# Designing a minibinder against a Planctomycetia DUF98 domain-containing protein

The target was a DUF98 domain-containing protein from Planctomycetia.

Target sequence: MNGPEIEELLALFPGEPLAVSVVPADALPEPYRNLLVHEHHMTVTVEAHYRGPVDVRVLQSRRENSHYSREILLIHRSTHKVVQSGIVRIDLSLTSPEVREEILAERTPLGRILIDRGVMRRVHPTAYLRIEPGNRTEEWFGQRAVCYGRLAVLVLDERPAIEVLEVVAP

Starting minibinder: QKKGEKFPEPGIKNQIIAAMPPIPDKFDSEEDMEDYYENLAKFLDFLDKTPKEKFEGKTKEEIDKMFEEFLQ

The predicted pose of the binder on its target:
């Protein structure tokens, strides 16, 4: 099954350009390989790495037909540091009413919602990314440094319901 | 959209992750919170590094005990 192209997700929220290349998983330096190369929940992985809860901040969102998309930051609660950025596109028709309501409330990180609701899902990473320093990553993270990220599809109840770009803080 | 197309059934590790208990909203102390997330990190590392064959054939009760050992 094919995942999204990064340009498709970036086009949902136009902004400063990203200089991105696809890299193999073994080209990711630590701790970014540990943070990105896995098939469990990204939110939980980031929380485990930073040893505490993260909160979601929605920068922009849009809704078209059954699809809801958002550009977000995950913020480590105790330090207020931005630890991840992301763009997610969700087919809401493939979510339960309860999960959909929580997603649209825009108060809880997606990974936490899925865990809390016991949603059967599979994470399918489709690409790992090296991102050169630039204005957009500086806007996200407050610094100009090489960043690493991934593209993935989350399969809910055997359907490819969620497409995601996830970039971890340098 | 390919509504009729289905992905393969989830593997045992994905089932384990889906069965995780809800993450607590509040902790009695900062020490309890730090212990929880340290154990969570150990659990995720254990799950990633353990071959899936080691989980096959286990009952739900056995898997729940594994969670208890990590997440108290």
């Amino acid at each position: 099954m094919n995942g999204p192209e990064i340009e498709e997700l970036l086009a949902l929220f136009p902004g400063e350009p990203l200089a991105v290349s696809v890299v193999p998983a073994d080209a990711l330096p630590e701790p970014y390989r540990n943070l990105l190369v896995h098939e469990h929940h990204m939110t939980v992985t980031v929380e485990a790495h930073y040893r505490g809860p993260v909160d979601v901040r929605v920068l922009q969102s849009r809704r078209e037909n059954s699809h809801y998309s958002r550009e977000i930051l995950l913020i480590h609660r105790s330090t207020h540091k931005v630890v991840q950025s992301g763009i997610v596109r969700i087919d809401l028709s493939l979510t339960s009413p309860e999960v959909r309501e929580e997603i649209l409330a825009e108060r809880t990180p997606l990974g936490r919602i899925l865990i809390d609701r016991g949603v059967m899902r599979r994470v399918h990473p489709t690409a790992y990314l090296r991102i050169e320093p630039g204005n957009r990553t500086e806007e996200w993270f407050g610094q100009r440094a090489v960043c690493y990220g991934r593209l993935a599809v989350l399969v809910l109840d055997e359907r490819p319901a969620i497409e995601v770009l996830e970039v971890v803080a340098p | 959209q390919k509504k009729g197309e289905k992905f393969p059934e989830p593997g045992i590790k994905n089932q384990i992750i889906a069965a995780m208990p809800p993450i607590p909203d509040k902790f009695d102390s900062e020490e309890d919170m730090e212990d929880y997330y340290e154990n969570l990190a150990k659990f995720l590392d254990f799950l990633d590094k353990t071959p899936k064959e080691k989980f096959e054939g286990k009952t739900k009760e056995e898997i729940d005990k594994m969670f208890e050992e990590f997440l108290q």

All structures and binding changes here were computed predictions, not laboratory measurements.

## M33R

The M33R candidate was predicted to bind the target worse than the starting design. In the binder's second helix, M33 had rested against the target's loop residue P53. With arginine there, the binder could not be placed reliably. A positive charge may have been a poor partner for the nonpolar proline ring, and the starting design remained the incumbent.

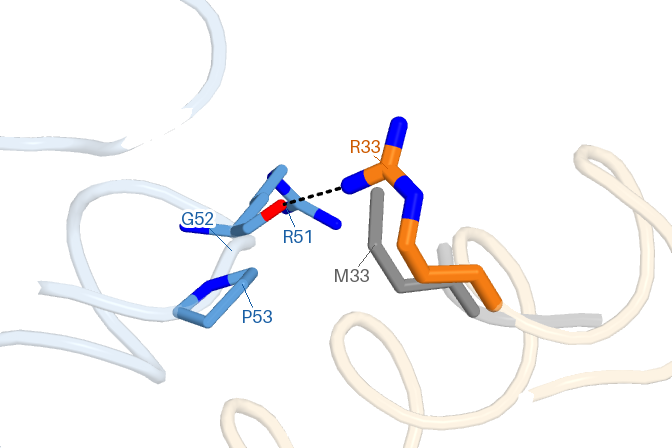
M33R near target R51, G52 and P53, with the old side chain gray, the new one orange and target residues blue. In every panel, a dashed line is a polar contact in that particular model; the text counts only contacts that most of the models share.

## K13H

For K13H, the prediction was better binding. The lysine in the first helix had no steady partner, whereas histidine lay against target R122, plausibly because a mostly neutral ring suits arginine better than another positive charge does.

The binder also shifted. Its N14 and L44 reached target M120 and T45, respectively, while its F7, I17 and A18 lost touch with target P160, H40 and M120. This candidate became the incumbent.

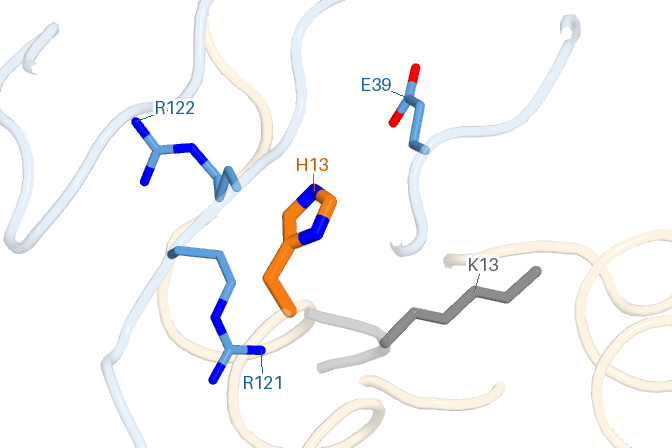
K13H with target E39, R121 and R122.

## L44T

With L44T, predicted binding weakened. The leucine in the second helix had nestled against target H40, V44 and T45, and the replacement left no dependable binding arrangement. Threonine is shorter, more polar and less comfortable in a helix, so it probably could not reproduce leucine's fit. L44 stayed.

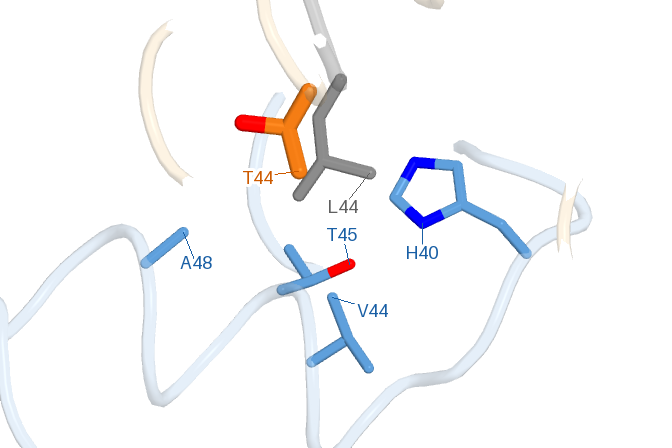
L44T with target H40, V44, T45 and A48.

## H13L

After H13L, modelled binding moved downward relative to the incumbent. Leucine lost histidine's contact with target R122 and found no lasting substitute, although the binder shifted and its A41 met target A48. Removing lysine's charge was apparently not the whole story at this position: histidine's flat, polar ring seemed to matter too. H13 was kept.

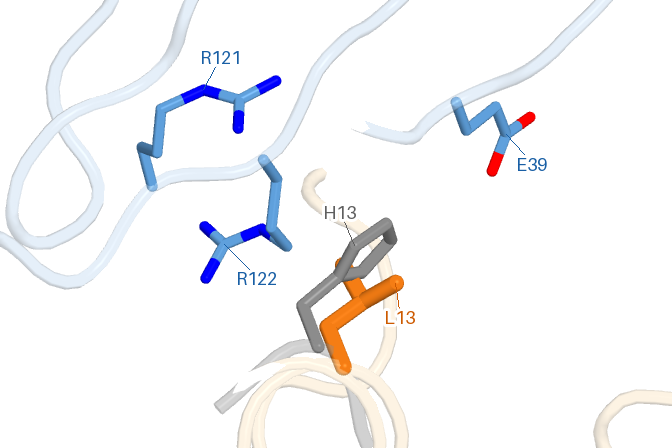
H13L with target E39, R121 and R122.

## D48P

Evaluating D48P suggested far poorer binding in the model. D48, in the binder's second helix, had formed a hydrogen bond to target H40, and the proline candidate yielded no trustworthy complex. Proline cannot make that side-chain bond and also tends to disrupt helices, so either effect could have been responsible. The replacement was dropped.

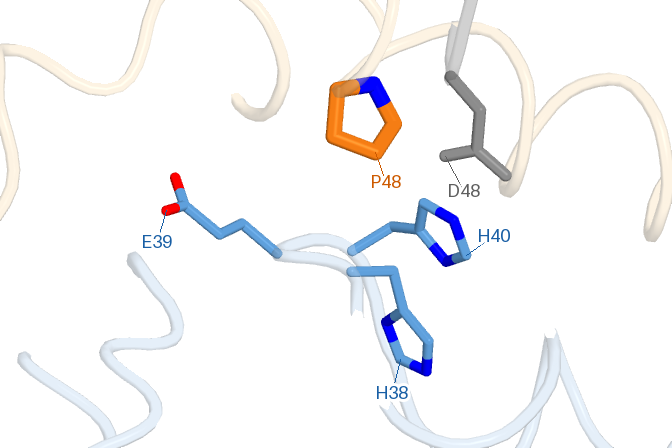
D48P laid onto the earlier design's pose, with target H38, E39 and H40.

## M33A+L40F

In predicted binding, the M33A+L40F candidate was impaired. Both positions lay in the second helix, where M33 had grazed target R51 and P53, and L40 had sat against target V44 and A48. Afterward, the binder's placement was uncertain. Alanine may have been too short or phenylalanine too bulky, but their effects could not be separated. Neither was kept.

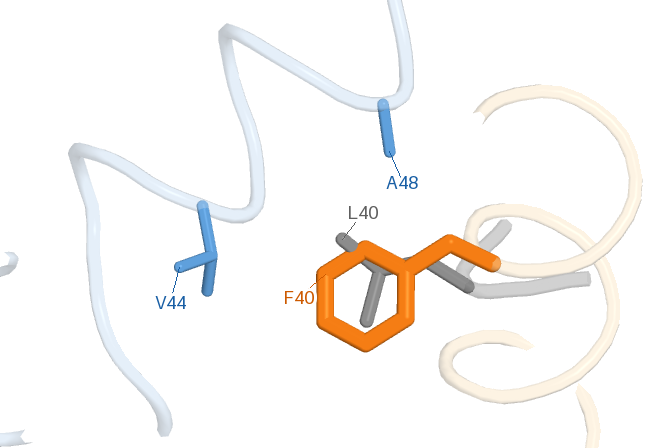
L40F with target V44 and A48.

## Q1D+I23Y

The Q1D+I23Y candidate was expected to bind worse than the incumbent. Binder position 1 had no consistent target contact before or after. At loop position 23, tyrosine leaned on target R112 just as isoleucine had, though the binder moved. These contacts did not explain the decline or single out either replacement, and both were discarded.

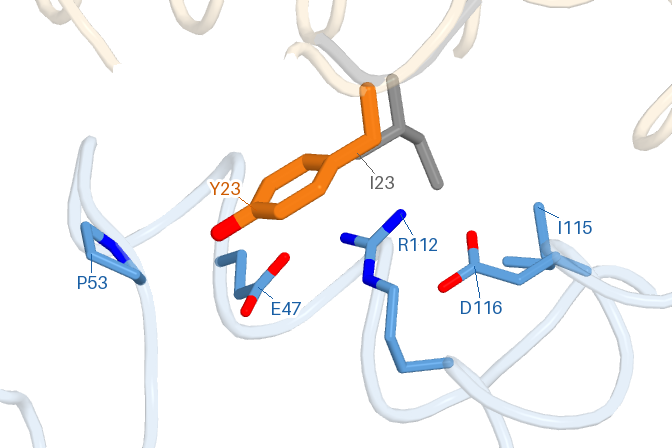
I23Y with target E47, P53, R112, I115 and D116.

## L40R

For L40R, the computed verdict was much worse binding. Leucine had covered V44 and A48, a nonpolar patch on a target helix, and with arginine no convincing arrangement emerged. Burying a charge against side chains that cannot compensate for it is costly, which likely accounted for the loss. The incumbent stood.

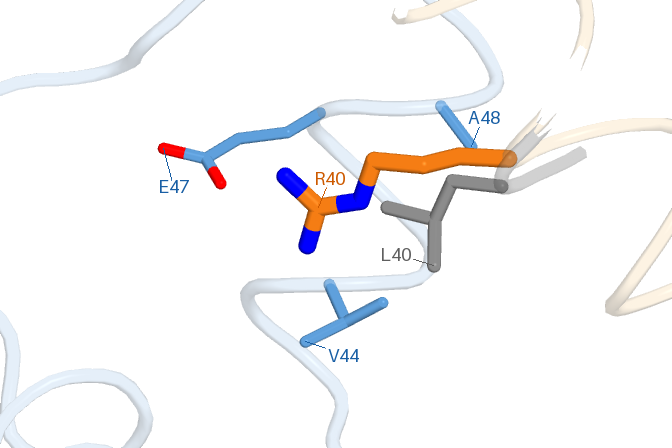
L40R with target V44, E47 and A48.

## I23R

With I23R, predicted binding improved. Where isoleucine had rested on target R112, arginine reached from the binder's loop to form a salt bridge with target E47. The binder shifted, and its Y37 gained a hydrogen bond to the same glutamate. Engaging E47 apparently outweighed the cost of approaching the target's positively charged R77 and R112. I23R joined K13H in the incumbent.

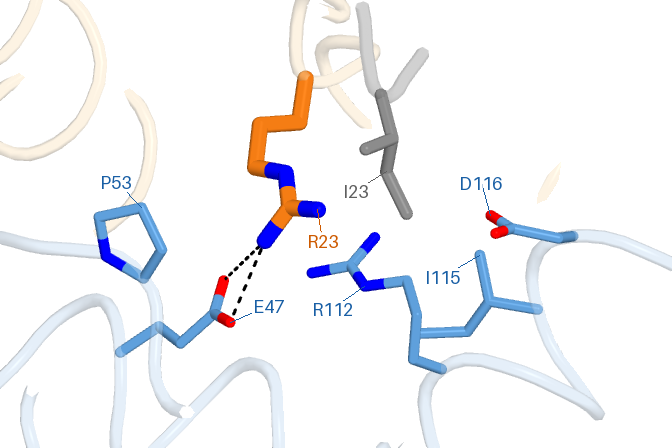
I23R with target E47, P53, R112, I115 and D116.

## I12G

Modelled binding moved upward after I12G. Neither isoleucine nor glycine at this loop position touched the target consistently, so the contacts offered no explanation. Losing a bulky, branched side chain just before the first helix may have helped the loop settle. The replacement was carried forward.

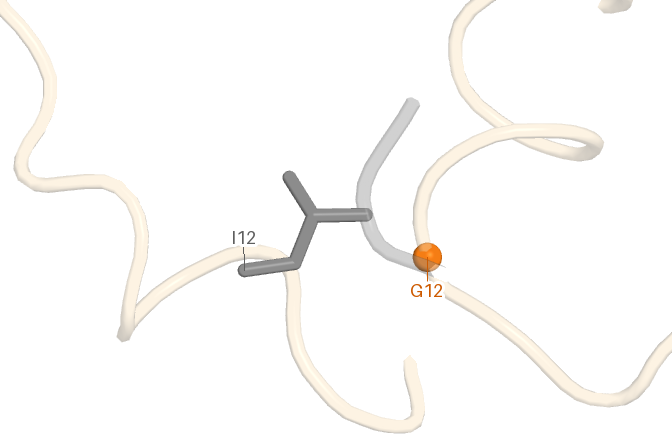
I12G, with no target residue close enough to be drawn.

## M33W

The calculation for M33W pointed to much poorer binding. Methionine had only brushed target R51, G52 and P53, but tryptophan held no steady contact at all. Binder Y37 also lost its hydrogen bond to target E47, while binder P8 gained contact with target M120. The large, rigid ring may have disturbed the seating of Y37, one helical turn away. M33 was retained.

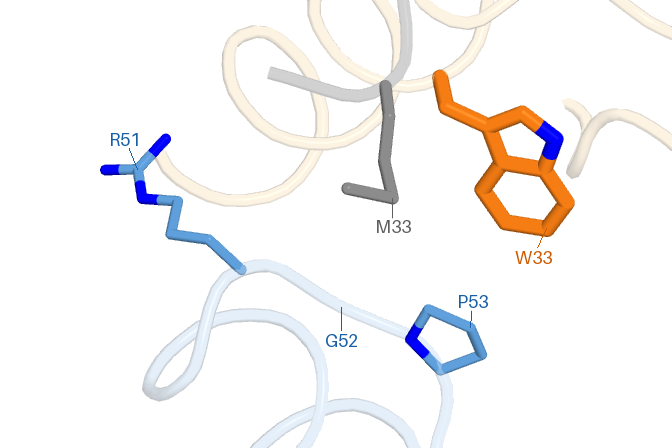
M33W with target R51, G52 and P53.

## L40W

The L40W candidate's predicted binding was severely impaired. Tryptophan kept leucine's contact with target V44 but lost the one with A48. Elsewhere, binder H13, M20 and L47 parted from target M120, V44 and H40, respectively, while binder N14, Q15 and I17 met target R121, M120 and H40.

Such widespread change suggested that an oversized side chain had altered how the surfaces met. Being hydrophobic was seemingly not enough here, and leucine stayed.

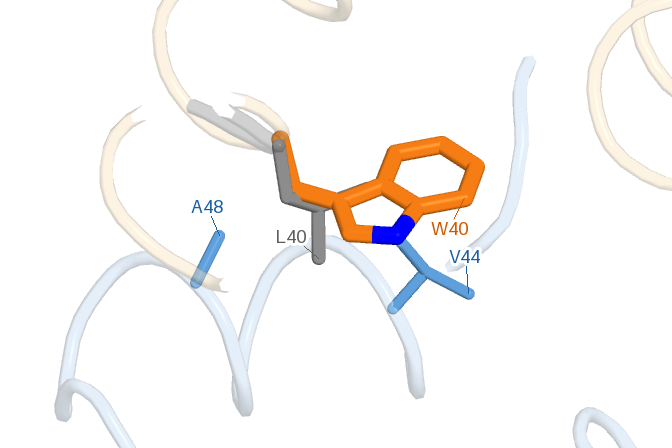
L40W with target V44 and A48.

## G12D+P21F

The G12D+P21F candidate was predicted to bind better. Both replacements lay in loops. Unlike glycine, D12 lightly touched target M120, R121 and R122, a positively charged stretch that could suit aspartate. Position 21 had no stable target contact as either residue.

The binder repositioned: its E9 formed a salt bridge with target R122, its H13 settled against target H40, and its N14 hydrogen-bonded to the backbone of target E39. Meanwhile, binder H13, M20 and L47 left target M120, V44 and H40, respectively. The new polar interactions may have driven the gain, but neither replacement could be credited alone. Both entered the incumbent.

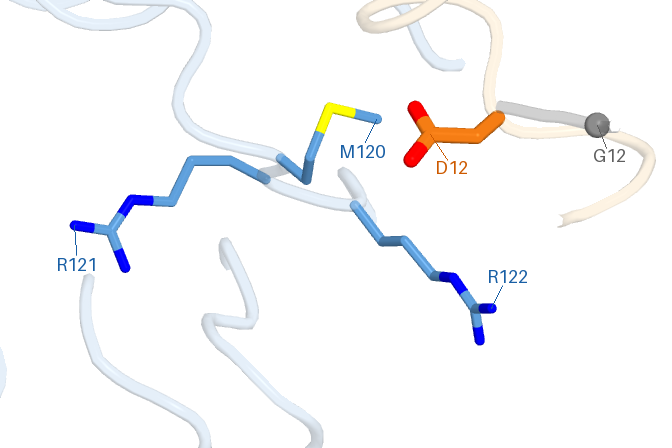
G12D with target M120, R121 and R122, the old binder laid onto the new pose.

## L44F

For L44F, the prediction was far worse binding. Phenylalanine kept leucine's contacts with target H40 and V44 and added T45 and A48. In the binder's first helix, however, N14 and I17 lost contact with target I115, and N14 lost its hydrogen bond to the backbone of target R121. The larger ring seemed to gain local contact at the expense of the neighboring helix, and it was not kept.

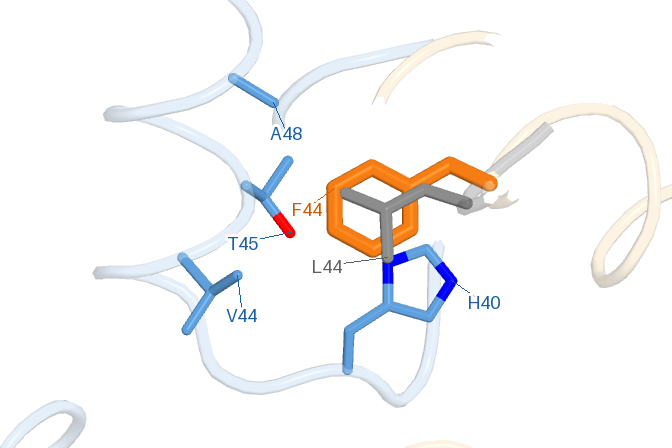
L44F with target H40, V44, T45 and A48.

## H13G

With H13G, computed binding weakened sharply. Histidine's contact with target H40 disappeared, as did the hydrogen bonds from binder N14 to the backbone of target E39 and R121. Glycine removed the ring and may also have loosened the first helix, leaving N14 poorly positioned. The incumbent was unchanged.

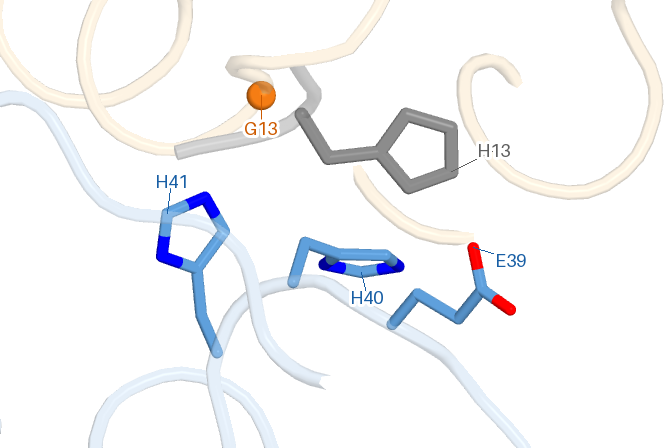
H13G with target E39, H40 and H41.

## I12D+K13H+P21F+I23R

The best design overall carried I12D+K13H+P21F+I23R, with position 12 having passed through glycine. Its interface was modelled with confidence, and it was predicted to bind far better than the starting design.

Final minibinder: QKKGEKFPEPGDHNQIIAAMFPRPDKFDSEEDMEDYYENLAKFLDFLDKTPKEKFEGKTKEEIDKMFEEFLQ

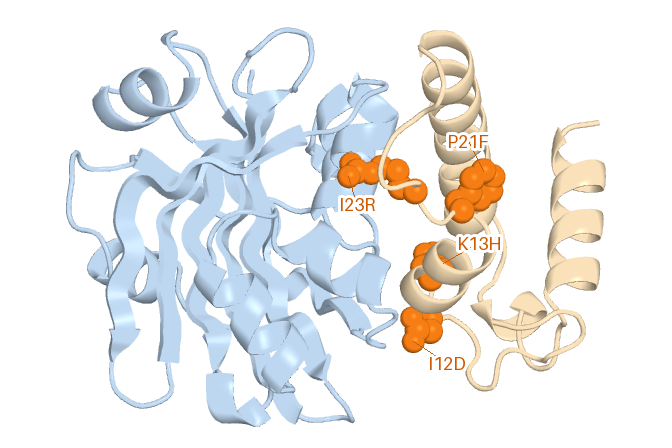
The final complex, with the target pale blue, the binder pale orange and side chains that differ from the start as orange spheres.

## What the predictions favored

On the binder's second helix, the predictions favored medium-sized, nonpolar side chains: L40 against target V44 and A48, and L44 against target H40 and V44. Flexible M33 beside target P53 and a hydrogen bond from D48 to target H40 flanked that patch.

Around it, they favored well-placed polar groups. Binder R23 and Y37 engaged target E47, while binder E9 and K52 formed salt bridges with target R122 and E39. On the first helix, histidine was the preferred residue tried at position 13, N14 bonded to the target backbone at E39, H41 and R121, and nonpolar I17 and A18 covered target I115. Binder D12 and F21 were favored as a pair.

The predictions argued against arginine or tryptophan at binder positions 33 and 40, threonine or phenylalanine at 44, proline at 48, and giving up H13. Extra bulk on the second helix fared poorly even when it added local contacts, suggesting that this target suited side chains that let both helices sit against it together.